Biochemist: The target is a C2 domain-containing protein from Panagrolaimus: MPVQVLFYQNSYLSSAQRLSLSIQQATGLQRSGSENNNNGAPSSLVKAVLTFDGKILKKKKTTIKKNCICPIWNEVLTFEVDPRLISKCKMDLIVVDSCGGKILGSANLGENAGHGARIWKEALRGQSKVSRWLPLIAGPASR

The starting minibinder is: SAAREALMRSPEFGRALERRLSRYVRRERRRRRREGLSGAAAEVSQDEEERRSEELVEEMLAAQ

A model of the two together, with the target as the first chain:
Amino acid sequence: MPVQVLFYQNSYLSSAQRLSLSIQQATGLQRSGSENNNNGAPSSLVKAVLTFDGKILKKKKTTIKKNCICPIWNEVLTFEVDPRLISKCKMDLIVVDSCGGKILGSANLGENAGHGARIWKEALRGQSKVSRWLPLIAGPASR
Amino acid sequence: SAAREALMRSPEFGRALERRLSRYVRRERRRRRREGLSGAAAEVSQDEEERRSEELVEEMLAAQ
């Protein structure tokens, strides 16, 4: 099962209460699927879901890149977040096949995300923007 | 740095990373199954994939 990867960058400017998430590209995307559905590269977008205390604060998404296993978005998603809340936030990045809405892959950043928690904290310190290739968990076929 | 980001941003870099990381995951899963593990215990975790991904990125940049 090939690993899907996402290239992104994030940063937080506390004086503006602005979290910036640059969704740059992905590679290795495959339809989750199952049963030999075949064919064709997915037409994909990335959803970014910011959560605090179990509640969704905001959702944003990129445009769709059609029929491509290596889409390039280069799109910035911005979120307004109080500096006192941001360290307890969680960000889910979800790559979605626009045909049928199935999840191709996902990753968690922020609170309780293991390695992703470290990445989140680096962005919060107002350090230089850091770009990363992030491996994705293959989307659940269920649900 | 700008040079580091430019290398990482190339689609060829991303494809090479995907191939190397996929090979790692596949080989590790096979090894664990040969040792008798099954189900979730045989799977490479998200943390392990992320750590290996960072190692591979650094190796690939150093080879430039």

Structural biologist: All structures and binding outcomes here are computer predictions, not measurements.

Biochemist: What happens with E49Y/S53Y, in the binder's third helix?

Structural biologist: Both original residues rest against target Pro135, and Ser53 also hydrogen-bonds to the backbone of target Trp133. Predicted binding is sharply reduced, so the starting design remains the reference. No reliable bound arrangement emerges. Two large rings may crowd this close approach, though neither can be blamed individually.

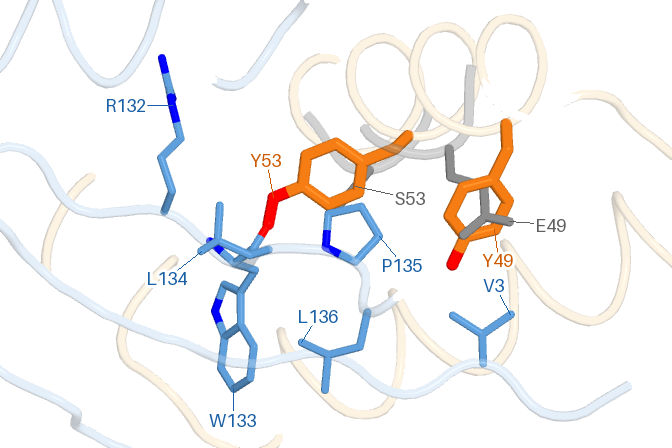
E49Y/S53Y near target Trp133 and Pro135, with old side chains in gray, new ones in orange and target residues in blue. In every panel, a dashed line is a polar contact in that particular model; the text follows the consensus of the predictions, so the two can differ.

Biochemist: What about E54Y, on the same helix?

Structural biologist: Binder Glu54 touches and hydrogen-bonds to target His115, and forms salt bridges with target Arg118 and Arg132. The edit reduces predicted binding and is dropped. Tyrosine only lies against Arg132, which suggests that a neutral ring is a poor substitute for a carboxylate in this basic patch.

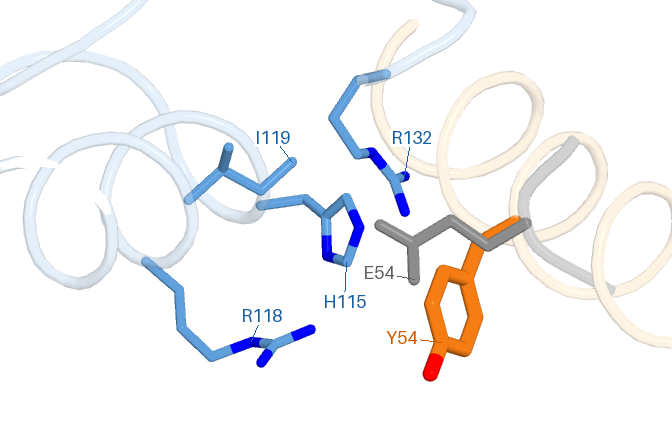
E54Y with target His115, Arg118 and Arg132.

Biochemist: And E18A/S22T, in the second helix?

Structural biologist: Binder Glu18 grazes target Pro2, Val3, Val5, Thr27 and Gly28, while Ser22 contacts Pro2 and hydrogen-bonds to the Val3 backbone. Predicted binding is improved, making this the reference. Thr22 preserves both interactions, and Ala18 makes only light contact. Elsewhere, binder Gln46 gains a hydrogen bond to the target Asn108 backbone, while Leu21 loses its contact with Pro135 and Ser53 its bond to Trp133. Removing a charge from mostly nonpolar surroundings may help, as may threonine's extra methyl, but the effects cannot be separated.

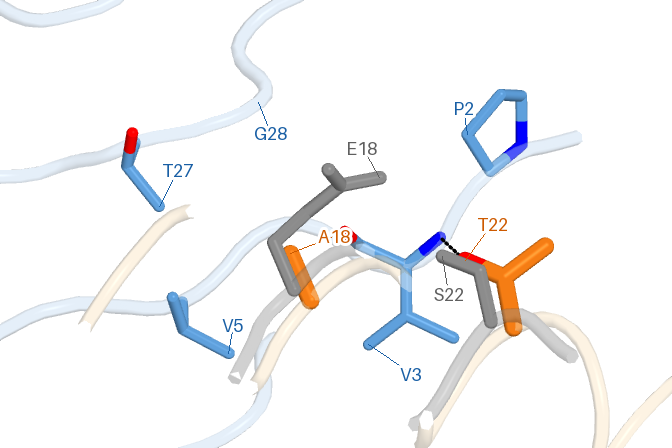
E18A/S22T with target Pro2, Val3, Val5 and Thr27.

Biochemist: What does E49D do?

Structural biologist: It shortens the binder glutamate that leans on target Pro135. Predicted binding is essentially unchanged, and the reference stands. Aspartate reaches the same proline, so that contact apparently does not need the extra methylene.

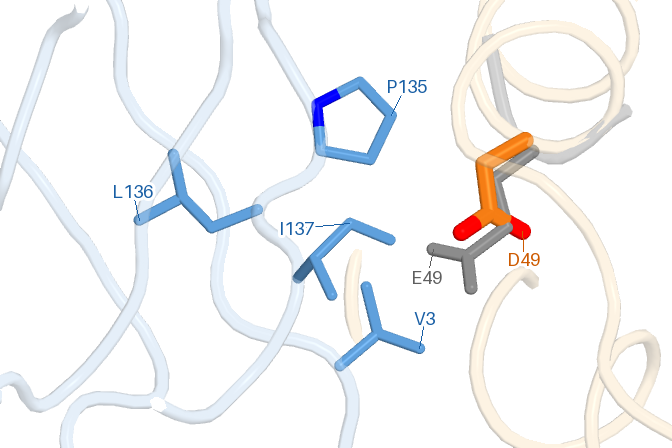
E49D beside target Pro135, Leu136 and Ile137.

Biochemist: How does L17F/R51K fare?

Structural biologist: Binder Leu17, in the second helix, sits against target Trp133, and Arg51, in the third, against target His115. With these edits, predicted binding is reduced, so neither is kept. Phe17 touches target Val5 as well as Trp133, but Lys51 only brushes His115, and binder Glu54 ends up near the like charge of target Glu122. Gln46 also loses its bond to Asn108. These costs could outweigh the added packing, or the ring itself may fit poorly.

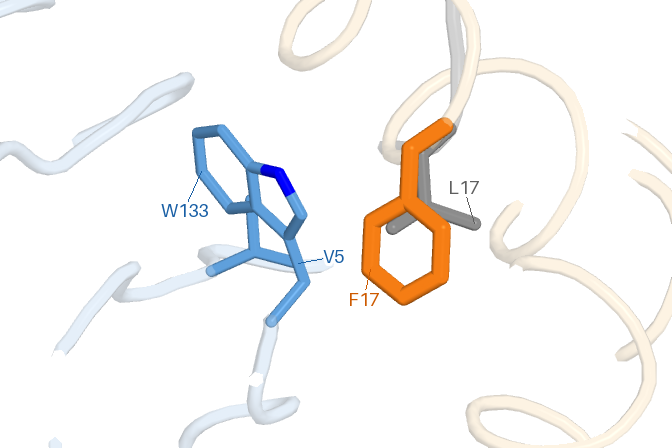
L17F with target Val5 and Trp133.

Biochemist: What comes of D47F/E49L?

Structural biologist: Binder Asp47 hydrogen-bonds to the backbone of target His115, and Glu49 contacts Pro135. There is no real change in predicted binding, and the pair is set aside. Leu49 still meets the proline, Phe47 finds no lasting partner, and binder Glu50 and Glu54 lose their hold on His115. The contacts do not explain why those losses cost so little.

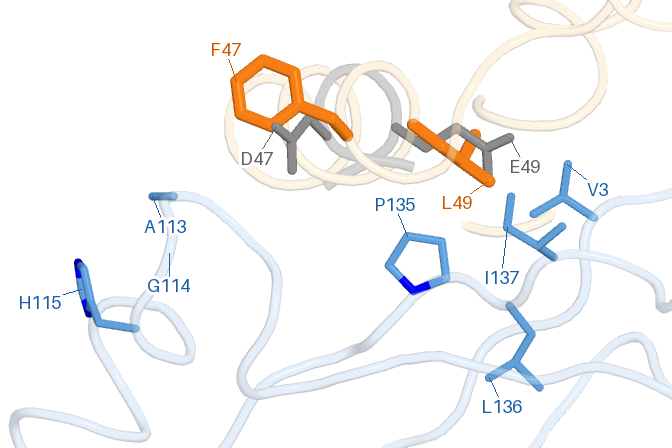
D47F/E49L with target Gly114, His115 and Pro135.

Biochemist: What about E54D?

Structural biologist: In the current reference, binder Glu54 touches and hydrogen-bonds to target His115 but lacks its earlier salt bridges. Shortening it improves predicted binding, and Asp54 is carried forward. It retains the hydrogen bond and forms a salt bridge with target Arg132. Binder Met8 also gains contact with Trp133 and Gln46 gains a hydrogen bond to Asn108, although Glu50 leaves His115. Together with the tyrosine result, this suggests the site favors an acid, with the shorter one better placed.

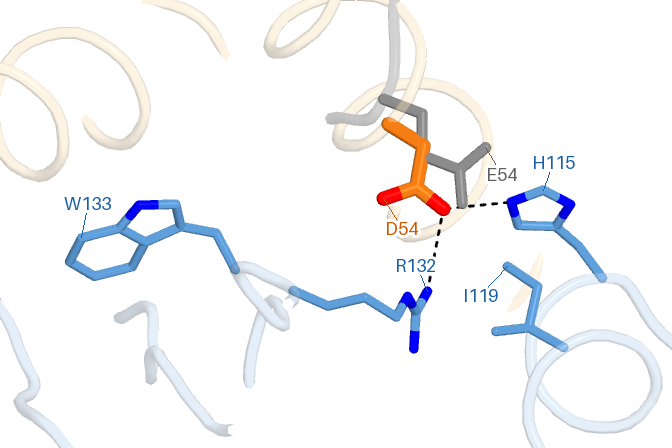
E54D with target His115, Ile119 and Arg132.

Biochemist: And R26K/E49R?

Structural biologist: Binder Arg26, in the second helix, skims target Met1 and Pro2, while Glu49 lies against Pro135. Predicted binding stays about level, so the reference holds. Lys26 just grazes Met1, and Arg49 keeps the proline contact. Binder Asp47 settles against His115, while Gln46 loses its new bond to Asn108. Position 49 seems to tolerate either charge, perhaps because the proline mainly meets the side chain's carbon stem.

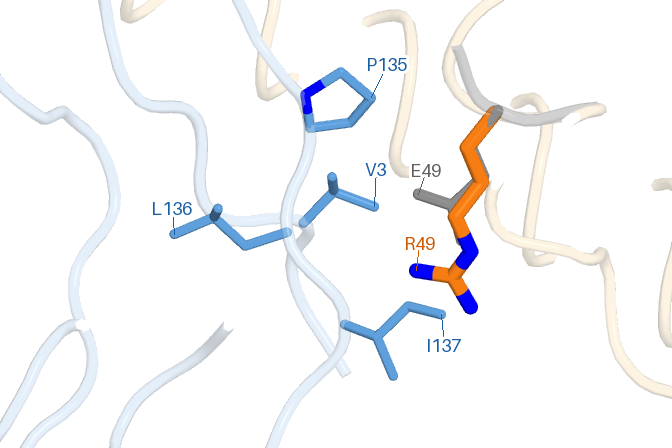
E49R near target Pro135, Leu136 and Ile137.

Biochemist: What happens with L17H/E49K?

Structural biologist: Binder Leu17 contacts target Trp133, and Glu49 contacts target Pro135. Predicted binding is improved, and both edits join the reference. His17 and Lys49 keep those partners, but other contacts shift. Binder Leu21 regains Pro135, Met8 trades packing on Trp133 for Ser131, and Gln46 moves from target Ala107 and Asn108 to bond with the Pro135 backbone. The binder may seat better along this strand, though neither edit can take sole credit.

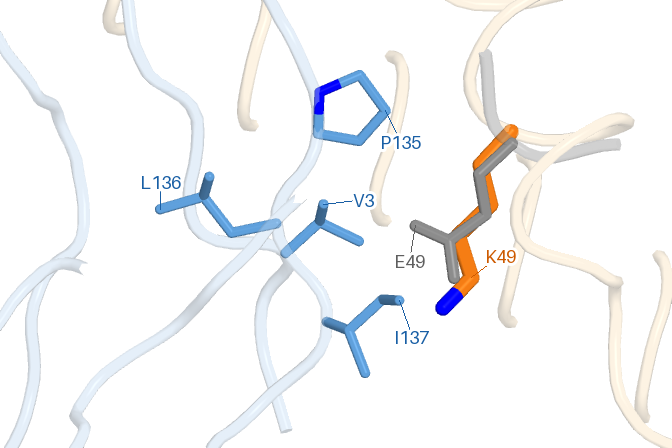
E49K with target Val3, Pro135 and Ile137.

Biochemist: How about E5T/E50Y?

Structural biologist: Binder Glu5, in the first helix, hydrogen-bonds to target Gln9 and pairs with Lys129. Glu50, in the third, forms a salt bridge with target Arg132 and touches Leu134 and Pro135. This combination reduces predicted binding and is discarded. Thr5 bonds to Ser131 instead, and Tyr50 spreads over His115, Gly116, Ile119, Leu134 and Pro135. Both salt bridges disappear, as does binder Asp54's hydrogen bond to His115. Broader packing probably fails to repay those polar losses.

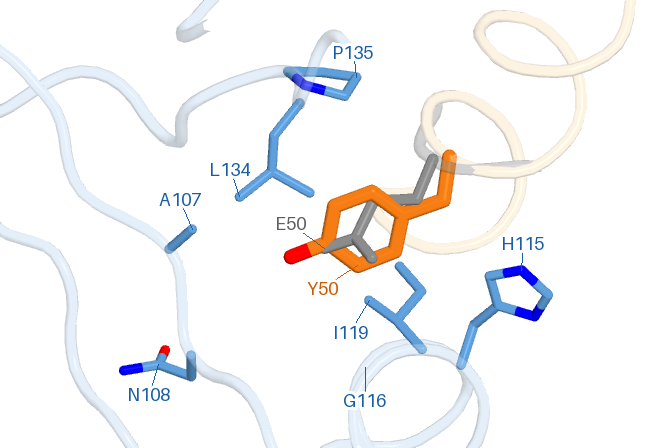
E50Y with target His115, Gly116, Ile119, Leu134 and Pro135.

Biochemist: What does F13L do, in the second helix?

Structural biologist: Binder Phe13 rests against target Trp133. Swapping in leucine leaves predicted binding much the same, and the edit is not adopted. Leu13 touches the same tryptophan, so nonpolar contact seems sufficient without an aromatic ring.

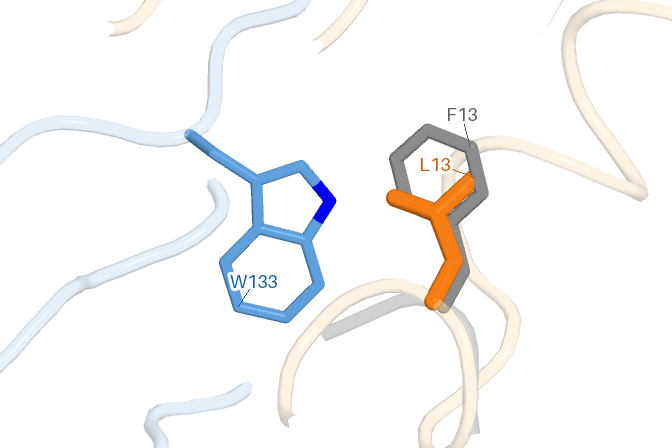
F13L beside target Trp133.

Biochemist: And F13Y?

Structural biologist: That adds a hydroxyl to the binder ring facing Trp133. Predicted binding is again effectively unchanged, so Phe13 stays. Tyr13 maintains the contact. Binder Met8 picks up target Arg132 and Trp133, while Arg9 loses Phe7 and Val57 loses Trp133. Those shifts may roughly cancel.

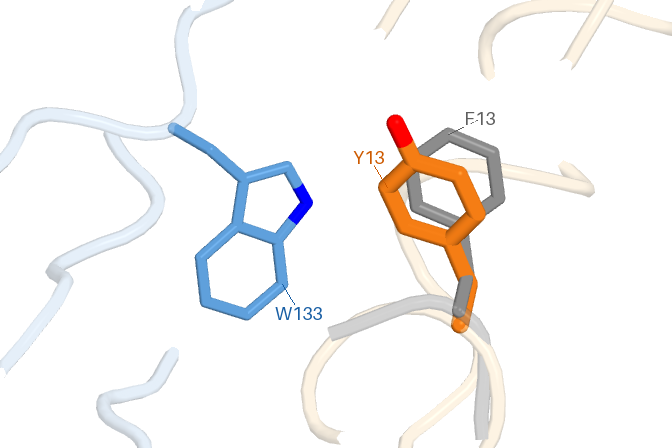
F13Y beside target Trp133.

Biochemist: What about M8A, in the first helix?

Structural biologist: Binder Met8 lays its side chain against target Phe7 and Ser131, and makes a backbone hydrogen bond with Trp133. Predicted binding is reduced, and methionine is retained. Alanine preserves the hydrogen bond but loses both packing contacts. Since this edit stands alone, it is good evidence that the side chain contributes.

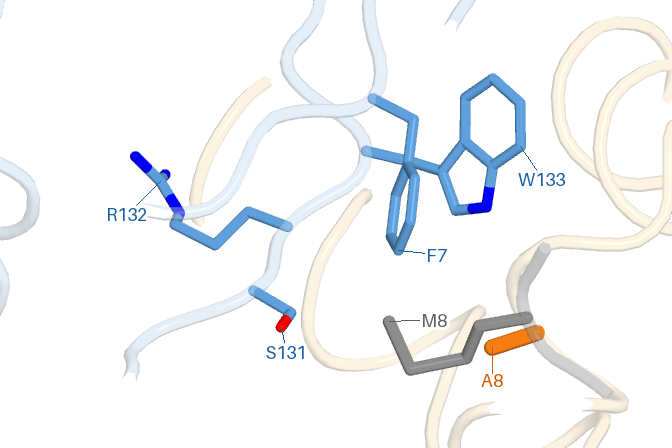
M8A with target Phe7, Ser131 and Trp133.

Biochemist: How does M8W/D47S turn out?

Structural biologist: It replaces that same methionine on Phe7 and Ser131, along with the binder aspartate bonded to the His115 backbone. The result is a large reduction in predicted binding, leaving the reference in place. Trp8 keeps methionine's contacts, but Ser47 hardly reaches His115. Binder Arg9 gains a bond to target Gln9 yet comes close to the positive Lys129. Repulsion and tryptophan's bulk may both matter. The lost Asp47 bond is a doubtful explanation by itself, since D47F/E49L tolerates that loss.

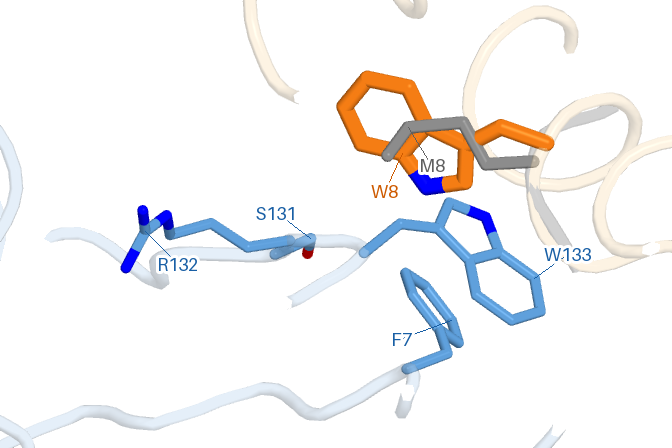
M8W with target Phe7, Ser131, Arg132 and Trp133.

Biochemist: What follows from H17Y/A18V?

Structural biologist: Binder His17 sits on target Trp133, and Ala18 lightly touches Val3, Val5 and Thr27. Enlarging both reduces predicted binding, so neither edit is kept. Tyr17 extends to Val5 while holding Trp133, and Val18 presses against Thr27. The contacts show no clear cause. Crowding is plausible, as the Phe17 design also reaches Val5 and fares worse, but both designs carry a second edit.

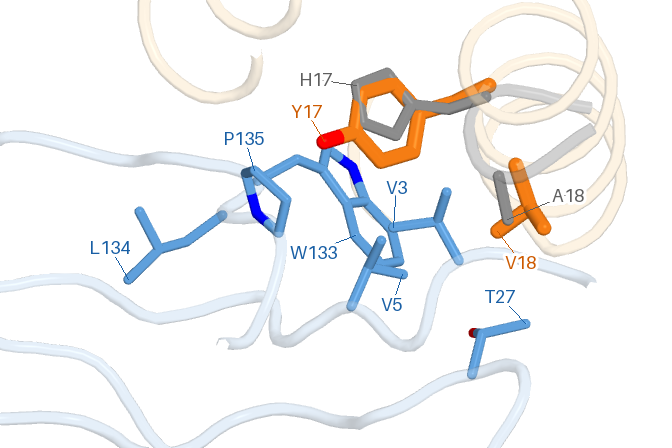
H17Y/A18V with target Val3, Val5, Thr27 and Trp133.

Biochemist: And E5A/M8W?

Structural biologist: Binder Glu5 engages target Gln9 and Lys129, while Met8 covers Phe7 and Ser131 and bonds through its backbone to Trp133. Predicted binding is reduced, and the reference is retained. Trp8 keeps those interactions and adds packing against Trp133, but Ala5 has no stable partner. Losing the glutamate's polar contacts is a likely cost, although tryptophan may contribute too.

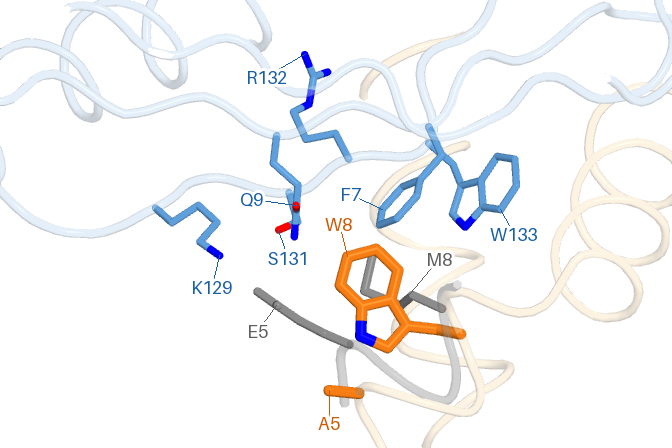
E5A/M8W with target Phe7, Gln9, Lys129 and Trp133.

Biochemist: Which design is best overall?

Structural biologist: The one carrying L17H/E18A/S22T/E49K/E54D. Its modelled interface is confident, and predicted binding is greatly improved over the start.

Its sequence is: SAAREALMRSPEFGRAHARRLTRYVRRERRRRRREGLSGAAAEVSQDEKERRSDELVEEMLAAQ

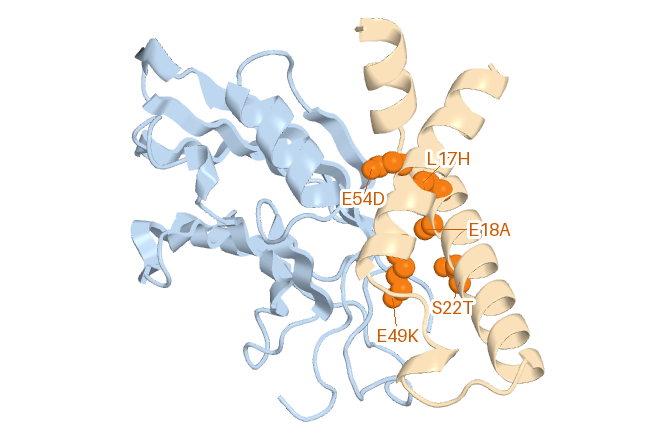
The final complex, with the target in pale blue, the binder in pale orange and side chains that differ from the start as orange spheres.

Biochemist: So what does this target want from a binder?

Structural biologist: The predictions favor packing along the target strand from Ser131 to Pro135, with acids meeting its basic residues. Binder positions 13, 17 and 57 gather around Trp133, and 21, 49, 50 and 53 around Pro135. Position 8 favors methionine over alanine for reaching Phe7, while 13 accepts phenylalanine, leucine or tyrosine. Position 49 tolerates varied chemistry.

The clearest polar preference is aspartate at 54, facing target His115 and Arg132. Glutamates at 5 and 50, paired with Lys129 and Arg132, also look worth keeping, though that evidence comes from combined edits. The same caution applies to histidine at 17 and to alanine at 18 with threonine at 22, near target Val3.

The predictions argue against tyrosine at 54, paired tyrosines at 49 and 53, and, less certainly, bulkier rings at 8, 17 or 50. On this surface, they tend to favor modestly sized side chains and preserved salt bridges over extra contact from large aromatics.